Researcher: The surface our binder covers is mainly one helix of Cas2, a bacterial CRISPR-associated endoribonuclease.

The target sequence: MFVVVSYDISEDKRRTKIHSILKSYGQWMQYSVFECELTNTQYAKLRSRLNKIINPETDSIRFYFLCACCQGKVERIGGEPIRDHTIFFA

The starting design, an 87-residue helical minibinder: NARPESIFRDFVDLAAEFIAIVENNPDIPAEEMEDFIDFAKDEKDDFEWDAKSDKLSEDDREMYRFFVNHISDFIDYLEDLYEKKNQ

Structure prediction before any mutation:
């Protein structure tokens, strides 16, 4: 499954930890946005790990699931990918 | 920061979603089911460790034992589904 993860974390230490976890599951596209290719189980594990860290009174995380046809329709203005593409698919 | 009740409830929700996927998708890979069973066992082990902690109140330990029992029932159910689909 293709999942776009967007997060709004109020505390710097929690935000850094969430960023670090997301780097192991997907690609950092821009501030507070990751794109992840996951199995159903990998998604469950990711969501569980993030839930253990957030403060639900101040923080939010959004998961946008894109089907195969919609993945090819993702468009961008500006910016270059910041990172190496060698992750779980390599 | 996450409370144990919140972690347990989130697991229950994820487990229910996964069961629905398994029941509605006959082509789900056996390895994905095995991975989820392992995830559930890891979550159970974490709660089981807390259920035995001398640093917690007896009320807290009873809560963790309740969580462990519920996750055990889920693991049994999912292992039964796995066996039916992959044997």
């Amino acid at each position: 499954m293709f999942v776009v993860v967007s997060y709004d974390i109020s505390e710097d230490k929690r935000r850094t930890k969430i960023h670090s976890i997301l780097k192991s599951y997907g690609q950092w596209m821009q501030y507070s946005v990751f794109e992840c290719e996951l199995t159903n189980t990998q998604y469950a594990k990711l969501r569980s790990r993030l839930n253990k860290i957030i403060n639900p009174e101040t923080d939010s995380i959004r998961f946008y699931f894109l089907c195969a046809c919609c993945q090819g329709k993702v468009e961008r203005i500006g910016g270059e990918p910041i990172r190496d593409h060698t992750i779980f698919f390599a | 920061n996450a409370r144990p009740e919140s972690i347990f409830r989130d697991f229950v929700d994820l487990a229910a979603e996964f069961i629905a996927i398994v029941e509605n998708n006959p082509d789900i890979p056996a390895e994905e089911m095995e991975d989820f069973i392992d995830f559930a066992k890891d979550e159970k082990d974490d709660f089981e460790w807390d259920a035995k902690s001398d640093k917690l109140s007896e009320d807290d330990r009873e809560m963790y034992r309740f969580f462990v029992n519920h996750i055990s029932d889920f693991i049994d159910y999912l292992e039964d589904l796995y066996e039916k689909k992959n044997q």

How do they meet?

Modeller: Binder helices 1 and 2 lie against the target stretch from T39 to K52. It begins with polar T39, N40 and T41, passes the small A44, and continues with S48 and the positively charged K45, R47 and K52. All structures and effects on binding described here come from computation, not experiment. Each variant carries replacements in the binder and is compared with the incumbent, the best design so far.

Researcher: What happens with L14→F + F18→L + F39→Y?

Modeller: This is predicted to impair binding severely, leaving no reliable pose. In the starting design, L14 rests on target A44 and R47, F18 on N40, and F39 on A44, K45 and S48. Resizing all three may spoil the fit against the helix, but their effects cannot be separated.

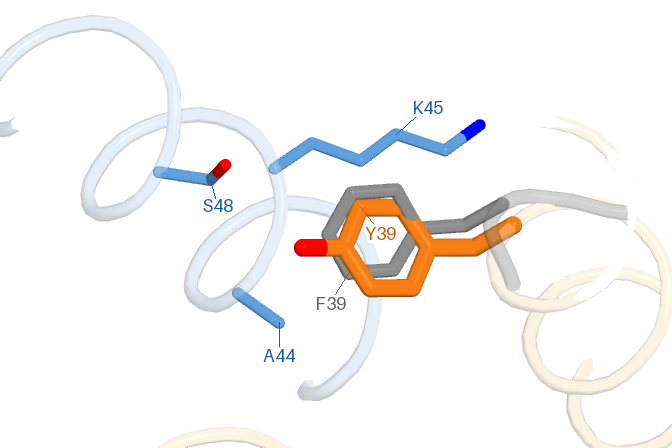
F39→Y beside target A44, K45 and S48, with the old side chain gray, the new one orange and target residues blue. These views use one predicted model apiece and draw its polar contacts as dashes; the discussion ignores those that don't recur across predictions.

Researcher: And I7→R + D10→E + E32→M?

Modeller: A large predicted loss, with the binder's placement uncertain. In the incumbent, I7 touches target K52, D10 forms a salt bridge with R47, and E32 hydrogen-bonds to N40 and the backbone of N40 and T41. Methionine cannot replace that carboxylate's bonds, and arginine may repel the target lysine.

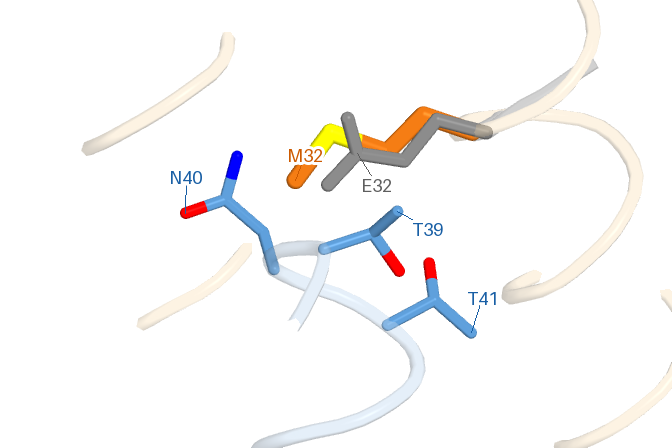
E32→M with target T39, N40 and T41.

Researcher: What about D42→E + D46→E?

Modeller: The pair is predicted to improve binding and becomes the incumbent. Both replacements on helix 2 keep their charge and add one methylene. D46 only grazes target K52, whereas E46 forms a salt bridge with it, as binder E43 already does. Position 42 has no lasting target contact either way, so the longer reach at 46 is the likelier explanation.

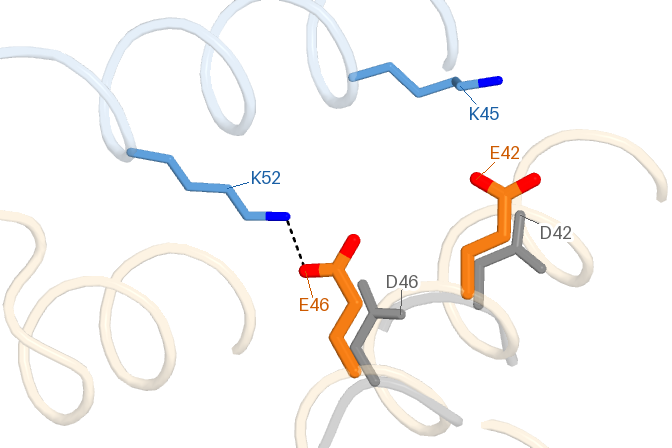
D46→E and D42→E with target K45 and K52.

Researcher: How does F36→Y + Y77→E fare?

Modeller: It gives a predicted gain, and both replacements carry forward. Y36 covers target T41 and A44 just as phenylalanine does, while position 77, on helix 3, stays clear of the target. Elsewhere, binder S6 and E43 gain hydrogen bonds to target N51 and S48, while I21 and E32 lose some contact around N40 and T41. These shifts do not reveal which replacement helps.

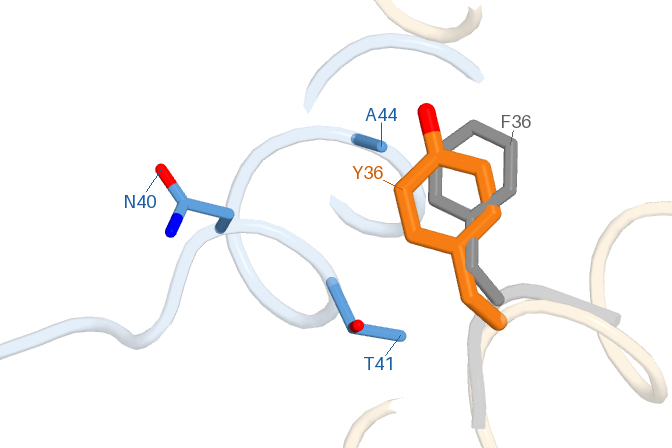
F36→Y with target N40, T41 and A44.

Researcher: Suppose we take D10→Q + Y36→A + F39→H.

Modeller: That is predicted to be very damaging, and no dependable pose emerges. Glutamine lacks the charge that pairs D10 with target R47. Alanine removes the ring over target T41 and A44, and histidine makes its neighbouring ring smaller and more polar. Charge pairing and nonpolar packing probably suffer together.

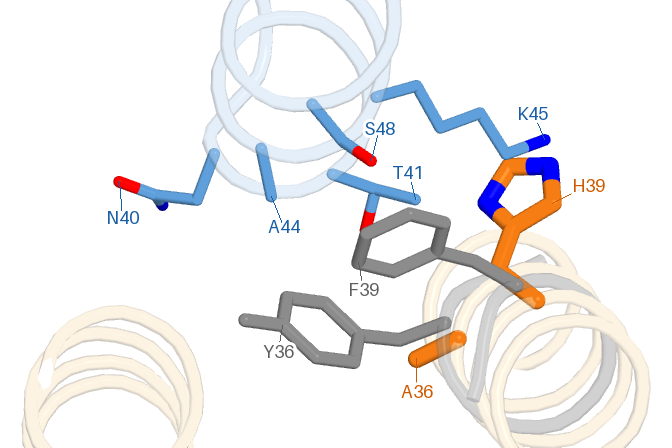
F39→H and Y36→A with target N40, T41, A44, K45 and S48.

Researcher: What does I7→Y + F18→M do?

Modeller: It is predicted to impair binding sharply, with no convincing arrangement of the complex. These helix 1 positions lie at opposite ends of the site, against target K52 and N40 respectively. Tyrosine may be awkwardly bulky at the first, and flexible methionine may be a poor substitute for a flat ring at the second.

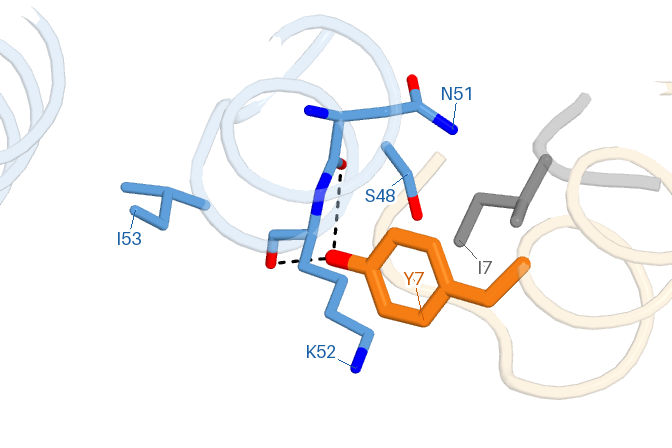
I7→Y with target S48, N51, K52 and I53.

Researcher: And I7→Q + D35→S + E46→H?

Modeller: The predicted loss is large, and the pose is unresolved. Two replacements affect partners of target K52: I7 becomes polar, and E46 gives up the negative charge behind its salt bridge. Serine also shortens the side chain resting on target T41. Weaker support for K52 is a plausible cause.

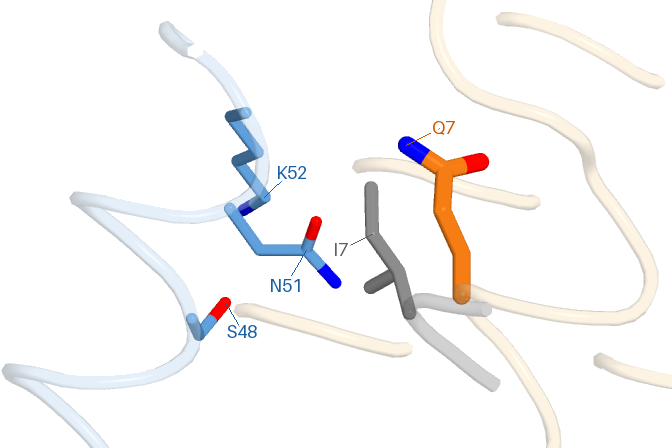
I7→Q with target S48, N51 and K52.

Researcher: How about A2→S + Y36→K + E43→L?

Modeller: This variant is predicted to be highly damaging and has no trustworthy pose. A2 makes no persistent contact in the incumbent, so suspicion falls on the others. Lysine trades the ring over target T41 and A44 for a positive charge near an already basic helix. Leucine can make neither E43's salt bridge to target K52 nor its hydrogen bond to S48.

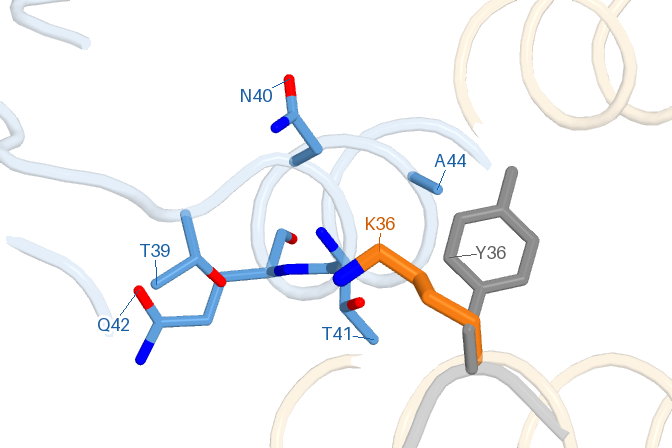
Y36→K with target T39, N40, T41, Q42 and A44.

Researcher: What comes of E34→A + K44→R + F47→Y?

Modeller: The combination is predicted to be advantageous and takes over as incumbent. None of these helix 2 positions holds a target contact before or after. Elsewhere, binder R3 gains a hydrogen bond to the backbone of target I54, L14 meets R47, and E32 recovers its bond to the T41 backbone, while the S6 and E43 hydrogen bonds disappear. The effect seems indirect, and the contacts leave its cause open.

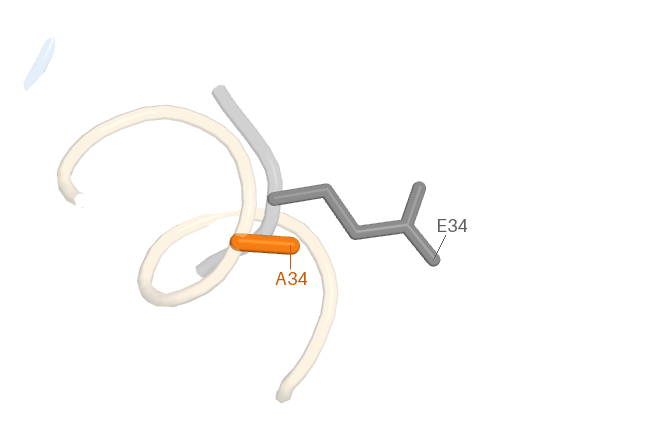
E34→A, with no target residue near enough to be drawn.

Researcher: What about I21→V + E32→Q + E43→Y?

Modeller: Binding is predicted to be greatly impaired, with no settled pose. I21 only brushes target N40, but both glutamates have clear roles. Glutamine keeps E32's shape while turning one hydrogen-bond acceptor into a donor, which may suit the backbone NH groups of target N40 and T41 less well. Tyrosine removes E43's charge pairing with target K52.

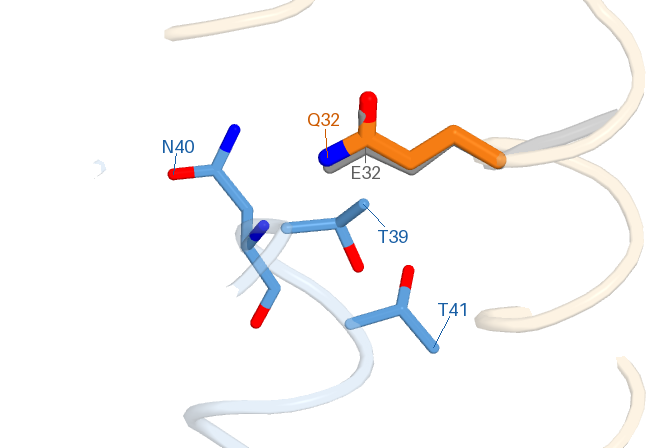
E32→Q with target T39, N40 and T41.

Researcher: And E23→K + Y36→F?

Modeller: These are predicted to be tolerated, with essentially no change, so the incumbent stays. Position 23 remains out of contact, and phenylalanine covers the same target T41 and A44 as tyrosine. The ring therefore seems to matter more than the hydroxyl, which cautions against crediting the earlier gain to Y36 alone.

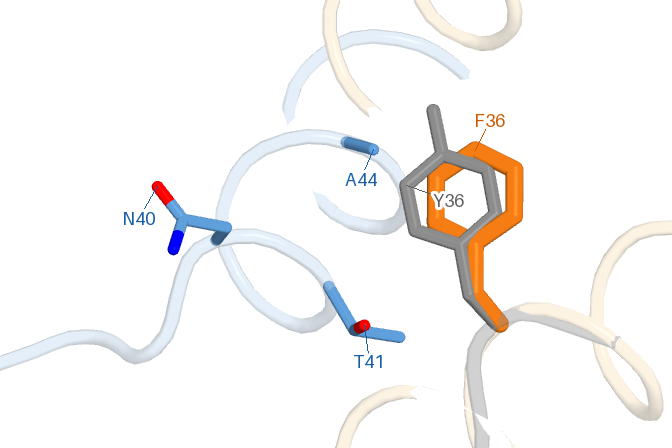
Y36→F with target N40, T41 and A44.

Researcher: How does R3→Y + F39→D + E46→I do?

Modeller: It brings a heavy predicted loss, and the binder cannot be placed with confidence. In the incumbent, R3 hydrogen-bonds to target N51 and the backbone of N51 and I54, and lies against P56. Tyrosine is unlikely to reproduce that network. Aspartate also removes the ring on target A44, K45 and S48, and isoleucine cannot form a salt bridge with K52.

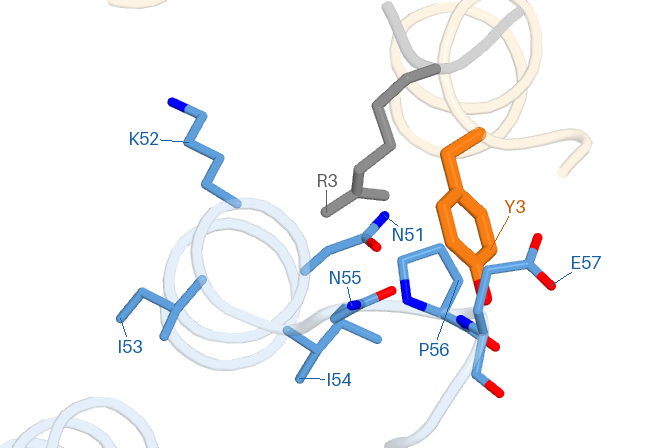
R3→Y with the target stretch from N51 to E57.

Researcher: What happens with E5→R + I21→L + E32→D?

Modeller: There is a predicted gain, and this becomes the incumbent. Position 5 stays out of contact, and L21 skims target N40 as isoleucine does. The shorter D32 leaves target T39 but keeps the hydrogen bonds to N40 and T41 and adds another to T41. Binder Y36 gains contact with target N40 and a backbone hydrogen bond to T41, while L14 loses R47. Aspartate may fit this helix tip more closely, though it is not tested alone.

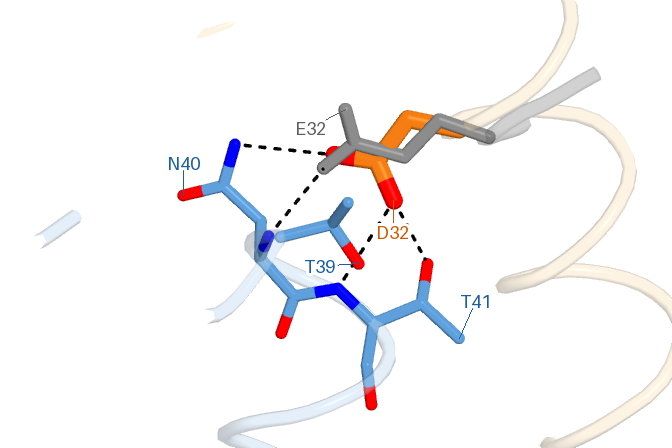
E32→D with target T39, N40 and T41.

Researcher: And E43→Q + E46→V?

Modeller: They are predicted to be severely damaging, leaving no credible pose. Both glutamates form salt bridges with target K52, and neither replacement is charged. Because nothing else changes, this points directly to the importance of the pair, probably through its charge, without showing which member matters more.

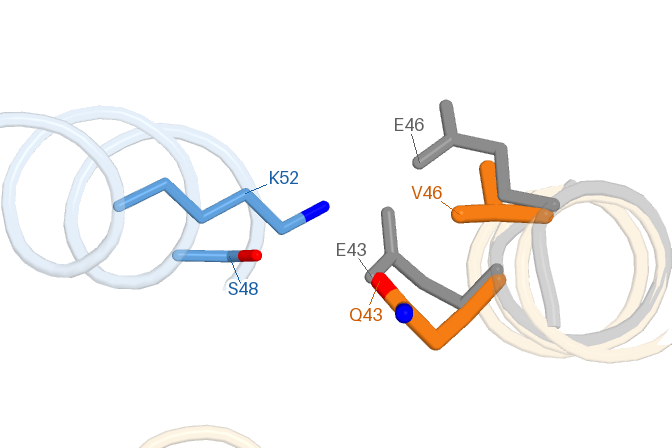
E46→V and E43→Q with target S48 and K52.

Researcher: What does F18→Y + D35→N + E46→F give?

Modeller: A large predicted loss, although a pose is still obtained. Y18 and N35 keep their predecessors' contacts with target N40 and T41, but F46 loses the K52 salt bridge and finds no other partner. Binder D32 also lets go of target N40 and hydrogen-bonds to T39 instead. Both ends of the interface are disturbed, and either could account for the result.

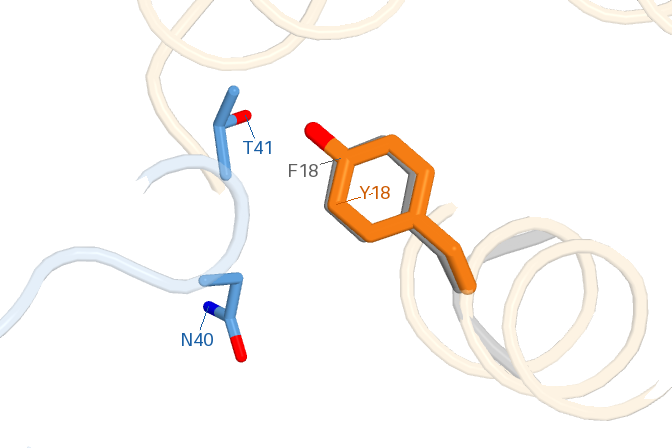
F18→Y with target N40 and T41.

Researcher: How about L14→F + D32→L?

Modeller: This is predicted to impair binding greatly, and the pose is uncertain. Leucine resembles aspartate in shape, but its side chain cannot hydrogen-bond to target N40 or T41. Phenylalanine may also crowd the spot where L14 meets target Y43 and A44. It appears in the first variant too, but never alone.

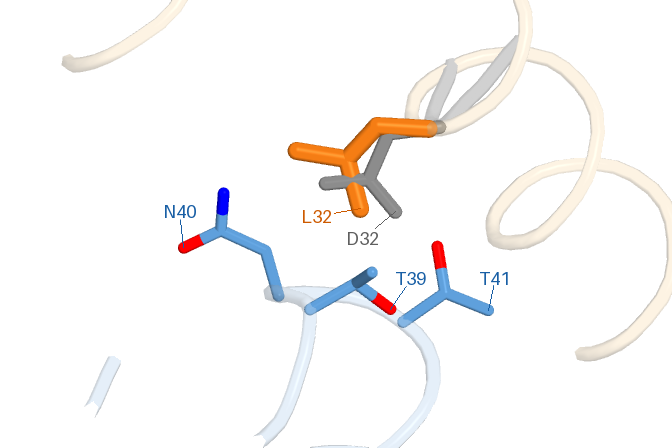
D32→L with target T39, N40 and T41.

Researcher: Which design comes out best overall?

Modeller: The incumbent, which carries E5→R + I21→L + E32→D + E34→A + F36→Y + D42→E + K44→R + D46→E + F47→Y + Y77→E. It shows a large predicted gain over the start, with a confidently modelled interface.

Its sequence: NARPRSIFRDFVDLAAEFIALVENNPDIPAEDMADYIDFAKEERDEYEWDAKSDKLSEDDREMYRFFVNHISDFIDELEDLYEKKNQ

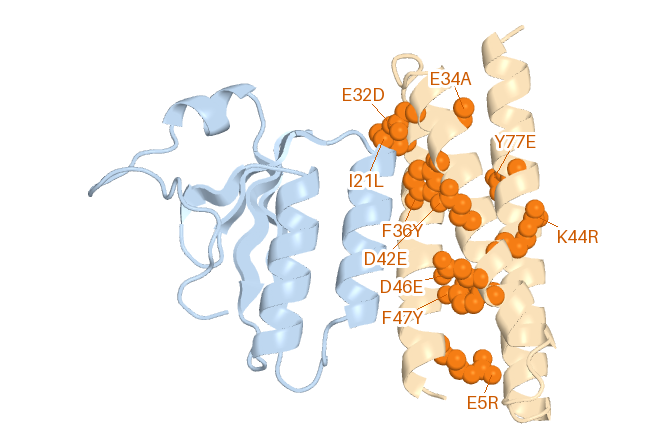
The final complex, with the target pale blue, the binder pale orange and side chains that differ from the start as orange spheres.

Researcher: So what does this target want from a binder?

Modeller: The predictions favor nonpolar packing held between polar anchors. At one end, a carboxylate at binder position 32, aspartate in the best design, bonds to target N40 and T41, with F18 and D35 packed alongside. In the middle, target A44 and its neighbours are covered by binder L14, F39 and an aromatic ring at 36, either phenylalanine or tyrosine.

The basic target residues are best met by acids: D10 for R47, and E43 and E46 for K52, with glutamate reaching better than aspartate at 46. Binder I7 also rests on target K52, while R3 hydrogen-bonds to target N51 and the I54 backbone.

Since every variant combines replacements, individual preferences remain inferences. Taken together, the predictions argue against neutralizing the acids at 32, 43 and 46, swapping the rings at 36 and 39 for small or charged side chains, and enlarging I7 or L14.